Student: The target is a thioesterase from Flavobacteriales, with this sequence: MKKNLTKLRVRYAETDQMRVVYHGNYAQYLEQGRTEWLRELGLSYKWMEENNIQLPVINLQINFKLPARYDDVICITTRLKEIPTIRISFEYEIHNQSNELLVTASTDLVFINTTTNKLMRAPNFLLEKLVK

The binder is a nanobody (VHH), starting from this sequence: EVQLVESGGGLVQAGGSLRLFCAASGFTVSDYVMAWLRQAPGKRREWVALIIIRGFINYAKSVKDRFTISRDNAKNTVSLQMNSLKPEDTAIYFCAKLTIDEDDGTMSWGQGTQVTVSS

Structure prediction before any mutation:
């Protein structure tokens, strides 16, 4: 499946007194990787909002290997787990600038149509890009 | 028969707090993704908070740090504690059960409970 690499620098506000990222802040790194993956395929969060689609996370698993630290440059590798249906699922790896694996993770999300108030399938244009 | 009954709505001044309750029957809340959604006048229904089987919780950015979703498995209820309420939180609030199949998915929700936040 197609993958996206997103680099970001760990900010001071994301870390504790020991300059280590709080465990709860990793979800926002995963969101950044997922957001860029979707953007590359034309399904940006802005586009979804304008088209009455919400995409909440319904499952999150994170395995912590090594800590990320203030001012580290981390690389978030985001890839699609399987062809989406009602659910879209991602797998993630986070490495630091020394290429050490810090985190492995996965998320499941669902598409909600806010016009019909029903769960919906992944948009056809996304599916078309995935099968080519 | 699956039923969801929301309660606890009312009129509250800005900055105040309110706790909503969702009583479920016909299924066990801990076996499903449970959510709160809201619909403001003239707006589309939007998700507010959800809680999954294993306790992961997700909030819409507009309510994060102000609202808290929780589940009481013994009473088979889901609740939404709403603090620091703003006029833009005025809406009908719905409790929902999400069922997700390979090729289909459904949301079951109740009649809703009105929350009105005065300025």
């Amino acid at each position: 499946m197609k993958k996206n690499l997103t680099k970001l620098r760990v900010r001071y506000a994301e870390t504790d007194q020991m300059r280590v990222v709080y465990h709860g802040n990793y979800a926002q790194y995963l969101e950044q990787g997922r957001t860029e993956w979707l953007r590359e395929l034309g399904l940006s969060y802005k586009w979804m909002e304008e088209n009455n689609i919400q995409l909440p996370v319904i499952n999150l698993q994170i395995n912590f290997k090594l800590p990320a630290r203030y001012d580290d440059v981390i690389c978030i590798t985001t890839r699609l787990k399987e062809i989406p249906t009602i659910r879209i699922s991602f797998e993630y790896e986070i490495h630091n600038q020394s290429n050490e694996l810090l985190v492995t993770a996965s998320t499941d999300l669902v598409f909600i149509n806010t016009t019909t108030n029903k769960l919906m399938r992944a948009p056809n244009f996304l599916l078309e890009k995935l099968v080519k | 028969e699956v039923q969801l009954v929301e309660s606890g709505g009312g009129l509250v001044q800005a900055g105040g707090s309110l706790r909503l309750f969702c009583a479920a029957s016909g299924f066990t809340v801990s076996d499903y993704v449970m959510a709160w959604l809201r619909q403001a006048p003239g707006k589309r229904r939007e998700w507010v908070a959800l809680i999954i089987i294993r306790g992961f919780i997700n909030y819409a950015k507009s309510v994060k740090d102000r609202f808290t979703i929780s589940r009481d498995n013994a009473k088979n209820t889901v609740s939404l504690q709403m603090n620091s309420l703003k006029p833009e939180d005025t809406a009908i609030y719905f409790c929902a059960k999400l069922t997700i199949d390979e090729d289909d998915g459904t949301m079951s929700w109740g009649q809703g409970t009105q929350v009105t936040v005065s300025s």

What is the site like?

Tutor: On the target, loop residues Asn52, Gln54, Pro56 and Val57 lead into a strand carrying Ile58, Asn59 and Leu60. Other strand residues include the hydrophobic Val110, Ile112 and Leu119 and the polar Arg87, Asn117 and Lys118. Further loops supply Thr85, Ile86, Thr114, Thr115 and Arg121, and a helix adds Glu31.

Numbering is sequential along each chain and follows no antibody scheme. All structures and outcomes here are computed, not measured.

Student: The first round is D101S, in the binder's CDR3. What happens?

Tutor: The starting design cannot be placed reliably on the target, so Asp101 has no contacts to describe. The variant ranks higher and becomes the running best. Ser101 only grazes the target's Arg87, which hardly explains the gain. Removing a negative charge from this part of the loop may matter more than anything serine adds.

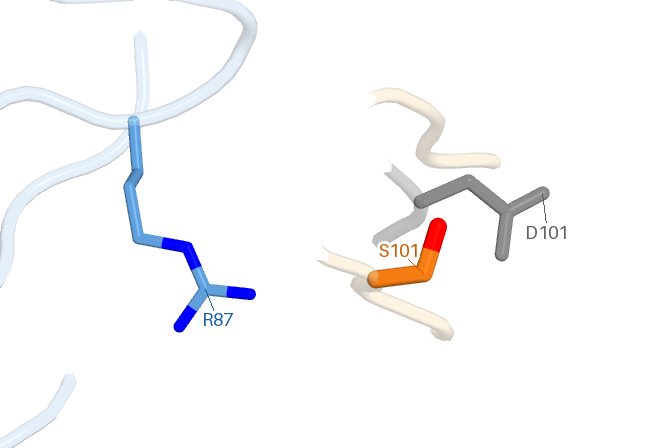
D101S is shown near target Arg87, with the old side chain in gray, the new one in orange and the target in blue. Here and below, any dashes link polar atoms that lie close in one sampled model; the discussion ignores those that don't recur across predictions.

Student: What about R54N, in CDR2?

Tutor: The binder's Arg54 makes no lasting contact with the target. Even so, predicted affinity falls, and arginine stays. With Asn54, the nanobody has no dependable placement. Direct contacts do not account for this loss.

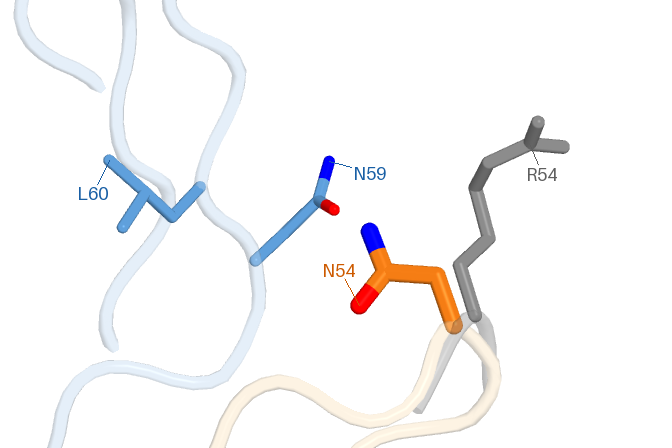
R54N is shown with target Asn59 and Leu60.

Student: How does I52A do, in the same loop?

Tutor: Ile52 rests against the target's Ile58 and Asn59. With alanine there, the design is a far better predicted binder, so I52A joins D101S in the running best. Ala52 only brushes Ile58, but the binder's Leu98, in CDR3, now lies against the target's Leu119. The branched isoleucine may have been propping the surfaces apart, so that trimming it lets another loop settle.

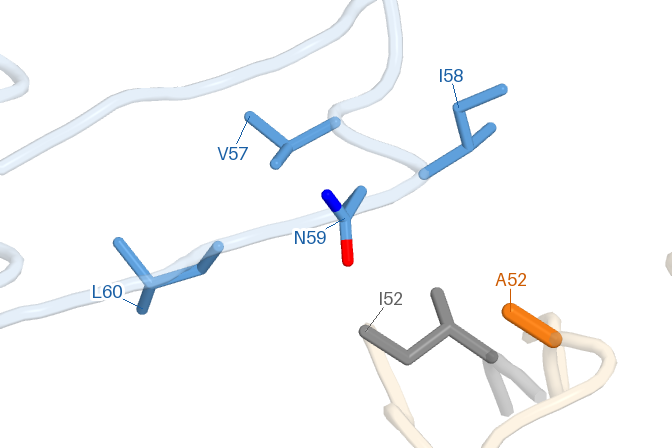
I52A is shown beside target Val57, Ile58, Asn59 and Leu60.

Student: And F56Y, also in CDR2?

Tutor: The ring of Phe56 lies along the target's Val57, Ile58, Asn59 and Leu60. The variant ranks about the same, and the running best keeps phenylalanine. Tyr56 covers the same stretch, which suggests that the shared ring does the work and the added hydroxyl is merely tolerated.

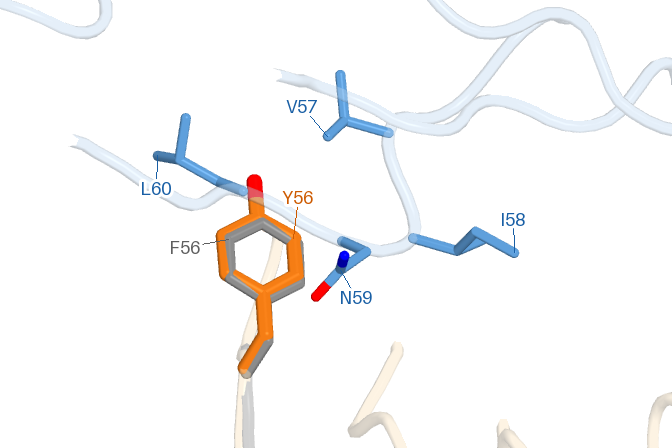
F56Y is shown against target Val57, Ile58, Asn59 and Leu60.

Student: Back in CDR3, what does S101M do?

Tutor: Ser101 has just its glancing contact with the target's Arg87. Predicted affinity is essentially unchanged, so serine remains. Met101 also only skims Arg87. Since a small polar side chain and a long nonpolar one do equally well, the earlier gain here probably comes from losing aspartate.

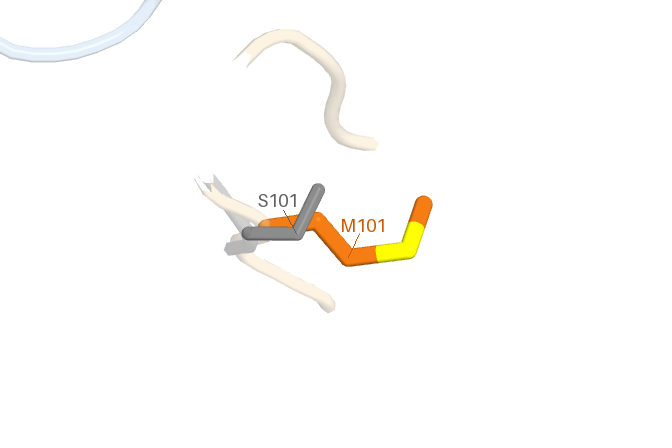
S101M is shown with no target residue close enough to be drawn.

Student: What comes of L50W, in CDR2?

Tutor: Leu50 sits against the target's Pro56 and Ile58. The modelled interaction gets much weaker, and leucine is retained. The Trp50 variant has no reliable position on the target. Both side chains are hydrophobic, so the likely problem is that the large, rigid indole cannot fit where leucine does.

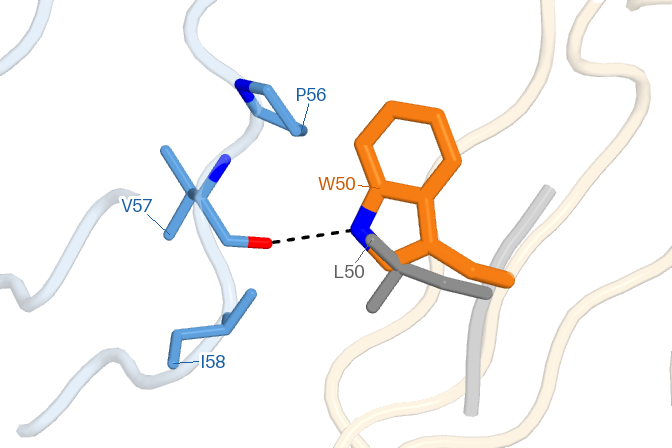
L50W is shown with target Pro56, Val57 and Ile58.

Student: How about N58W?

Tutor: The binder's Asn58, in CDR2, forms a hydrogen bond to the backbone of the target's Val57. This replacement ranks far lower and is dropped. No trustworthy complex emerges with Trp58. Tryptophan probably cannot reproduce the small amide's bonding geometry, and its bulk may crowd the target's backbone.

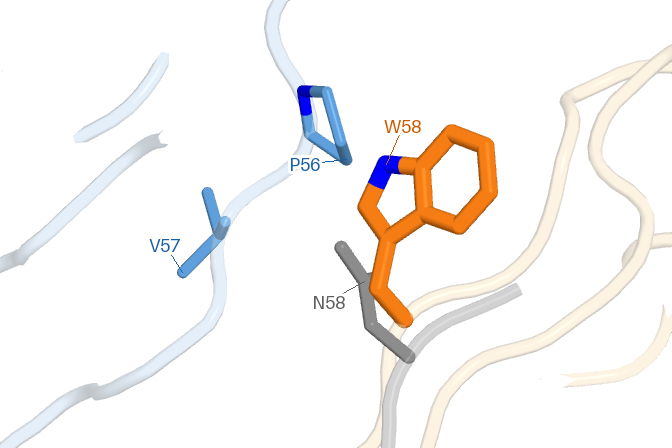
N58W is shown beside target Pro56 and Val57.

Student: What is the effect of F56S?

Tutor: Phe56 spans the target from Val57 to Leu60. Predicted affinity falls sharply with serine, so the running best is unchanged. The Ser56 variant cannot be positioned with any certainty. Serine is short and polar, and presumably leaves bare the surface that either aromatic ring covers.

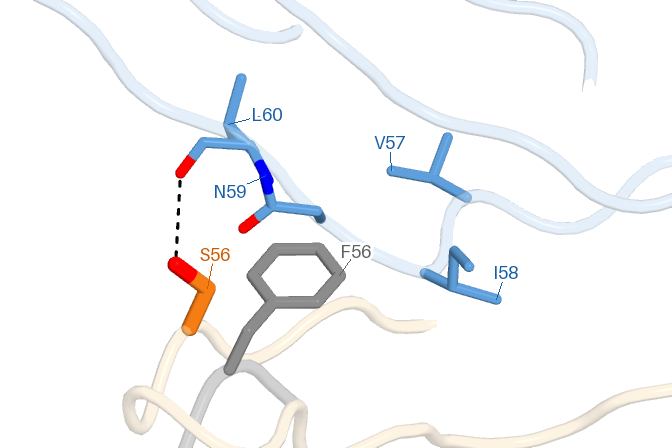
F56S is shown with target Val57, Ile58, Asn59 and Leu60.

Student: The next round pairs replacements in CDR2 and CDR3, I53P+D104T. How does it fare?

Tutor: Ile53 has no consistent contact with the target, and Asp104 lightly touches the target's Ile86. The modelled interaction gets stronger, and both replacements enter the running best alongside I52A and D101S.

Pro53 still has no steady partner and Thr104 only grazes Ile86, so the contacts leave the gain unexplained. Proline might stiffen CDR2 in a useful shape, or an uncharged threonine might suit a hydrophobic neighbor better. Neither replacement appears alone, so neither can take the credit.

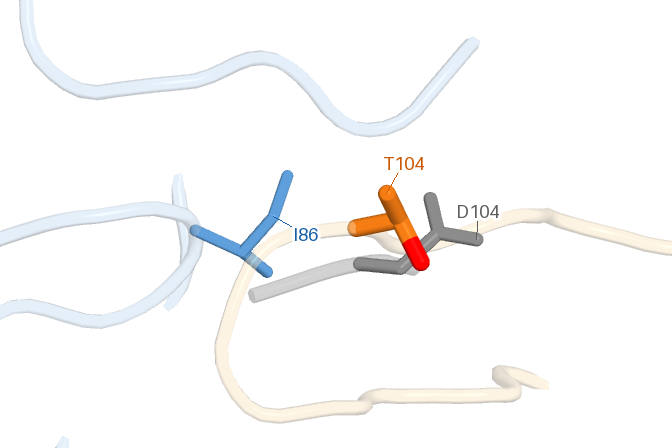
D104T is shown near target Ile86.

Student: What happens with L50F?

Tutor: Leu50 is in contact with the target's Pro56 and Ile58. The variant is a far poorer predicted binder, and leucine stays. Phe50 still meets both residues, but elsewhere the binder's Ile100 loses its contact with the target's Val110, and framework Trp109 loses its hydrogen bond to the backbone of the target's Asn117. Together with L50W, this suggests that an aromatic ring here is too bulky and shifts the rest of the nanobody.

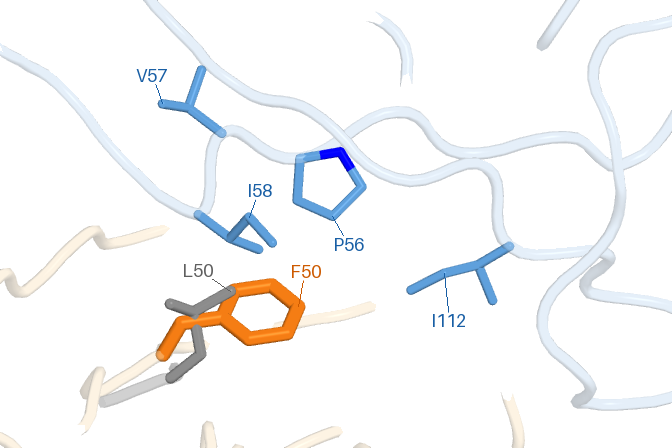
L50F is shown among target Pro56, Val57, Ile58 and Ile112.

Student: And F56I?

Tutor: Phe56 lies across the target's Val57 through Leu60. The design ranks far lower with isoleucine, which is not carried forward. Its placement on the target is uncertain. Hydrophobicity alone seems insufficient, perhaps because a compact, branched side chain cannot match the broad face of a ring.

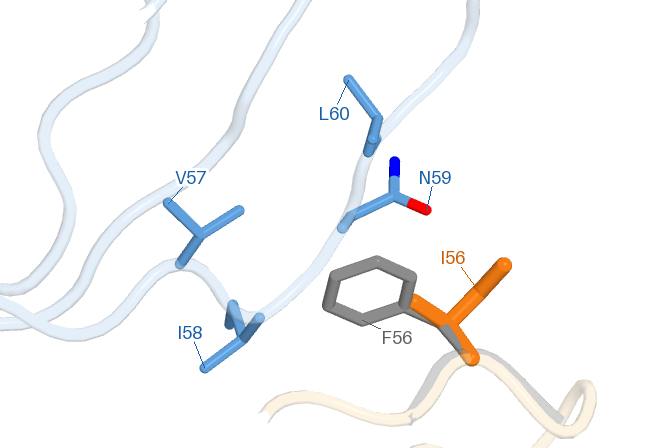
F56I is shown with the variant laid onto the earlier design's pose, beside target Val57, Ile58, Asn59 and Leu60.

Student: What does F56L give?

Tutor: The starting point is again the Phe56 ring on that target segment. The modelled interaction gets far weaker, so phenylalanine remains. Leu56 reaches the same residues, yet the binder's Trp109 no longer hydrogen-bonds to the backbone of the target's Asn117. Touching the same residues need not mean fitting them equally well. A flat ring, as in phenylalanine or tyrosine, may help set the angle of the whole nanobody.

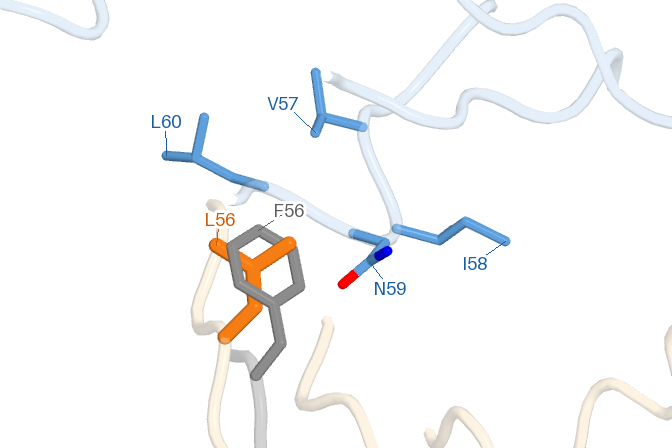
F56L is shown against target Val57, Ile58, Asn59 and Leu60.

Student: How does N58D compare with the running best?

Tutor: The binder's Asn58 has its hydrogen bond to the target's Val57 backbone. Predicted affinity falls steeply, and asparagine is kept. Asp58 makes only a faint contact with Val57, without the bond. Aspartate is nearly the same size, but it is charged and lacks the amide's hydrogen bond donor. With tryptophan also faring badly, the position appears to need a donor of the right size and reach.

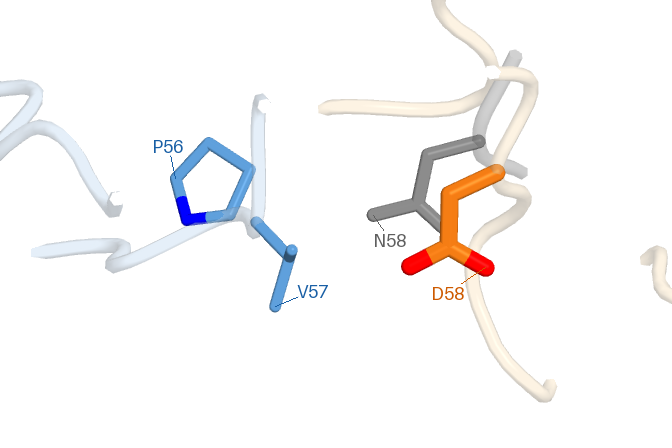
N58D is shown with target Pro56 and Val57.

Student: What about A52S?

Tutor: Ala52 just brushes the target's Ile58. The modelled interaction is about as strong as before, and the running best keeps alanine. Ser52 makes the same light contact. Both small residues do well where isoleucine does not, so size probably counts for more than polarity here.

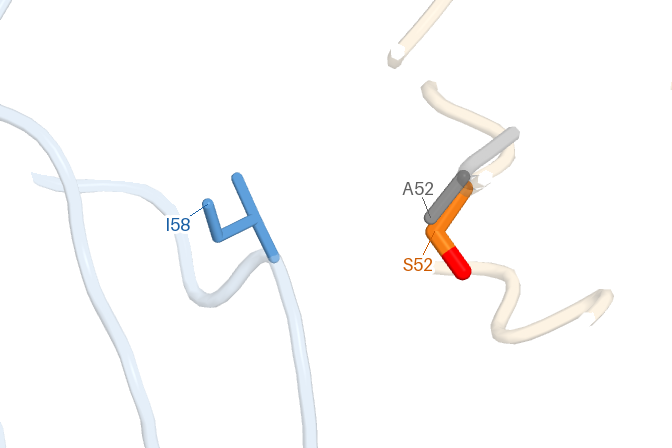
A52S is shown beside target Ile58.

Student: What is the outcome of F56L+I100W?

Tutor: Phe56 covers the target's Val57 through Leu60, while Ile100, in CDR3, leans on the target's Val110. The pair makes a much poorer predicted binder, and neither replacement is kept. The complex has no reliable arrangement from which to read new contacts. F56L causes a large loss by itself and could account for this one, so the effect of I100W is unresolved.

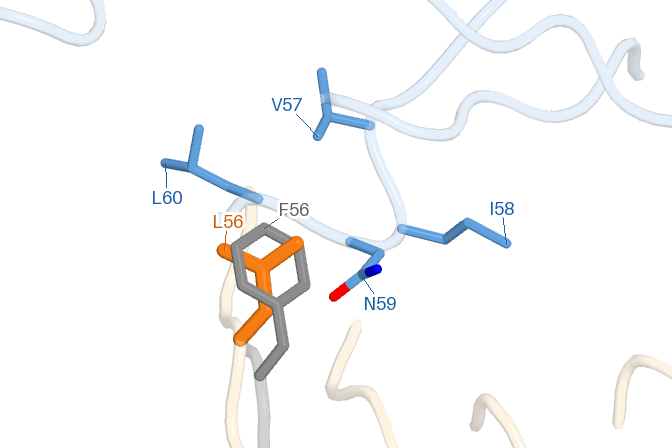
F56L is shown with target Val57, Ile58, Asn59 and Leu60.

Student: Which design ranks highest overall?

Tutor: The one carrying I52A+I53P+D101S+D104T, which ranks far higher than the start and has a confidently predicted interface. Its sequence is: EVQLVESGGGLVQAGGSLRLFCAASGFTVSDYVMAWLRQAPGKRREWVALIAPRGFINYAKSVKDRFTISRDNAKNTVSLQMNSLKPEDTAIYFCAKLTISEDTGTMSWGQGTQVTVSS

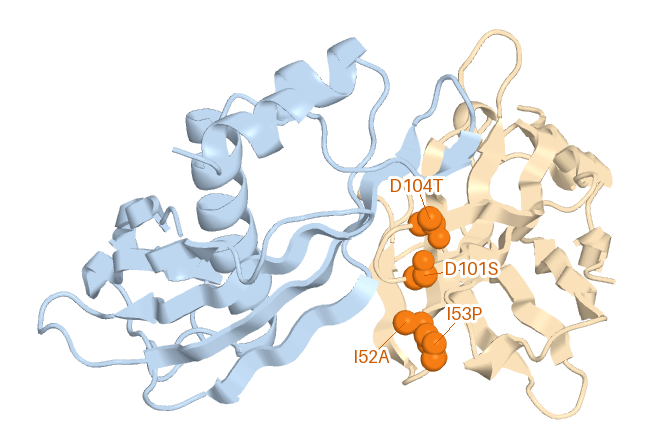
The whole final complex is shown with the target in pale blue, the binder in pale orange and the side chains that differ from the start as orange spheres.

Student: What holds that modelled complex together?

Tutor: In CDR2, Leu50, Phe56 and Asn58 engage the target from Pro56 to Leu60, and Val33 of CDR1 joins them at the target's Ile58. In CDR3, Leu98 meets the target's Leu119, Ile100 meets Val110, and Met107 lies against Lys118 and Leu119. The same loop's Glu102 and Asp103 make backbone hydrogen bonds to the target's Thr85 and Arg121, respectively.

The nanobody's framework contributes too. Arg44 hydrogen-bonds to the target's Asn52 and touches its Thr114. Trp47 rests on the target's Gln54 and Pro56, with a backbone hydrogen bond to Gln54. Lys61 forms a salt bridge with the target's Glu31. Arg45 and Trp109 both contact the target's Asn117, and Trp109 bonds to its backbone.

Student: So what does this target want from a binder?

Tutor: The predictions favor a close fit to the target's Pro56 to Leu60 segment. On the binder, that means an aromatic ring at 56, either phenylalanine or tyrosine, leucine at 50, and asparagine at 58 for its hydrogen bond. They also favor a small residue at 52, alanine or serine, which seems to let CDR3 settle against the target's Leu119.

Where contact is faint or absent, they prefer an uncharged serine or methionine to aspartate at 101, arginine to asparagine at 54, and Pro53 with Thr104 as a pair. They argue against aromatic bulk at 50, isoleucine at 52, small or aliphatic side chains at 56, and tryptophan or aspartate at 58.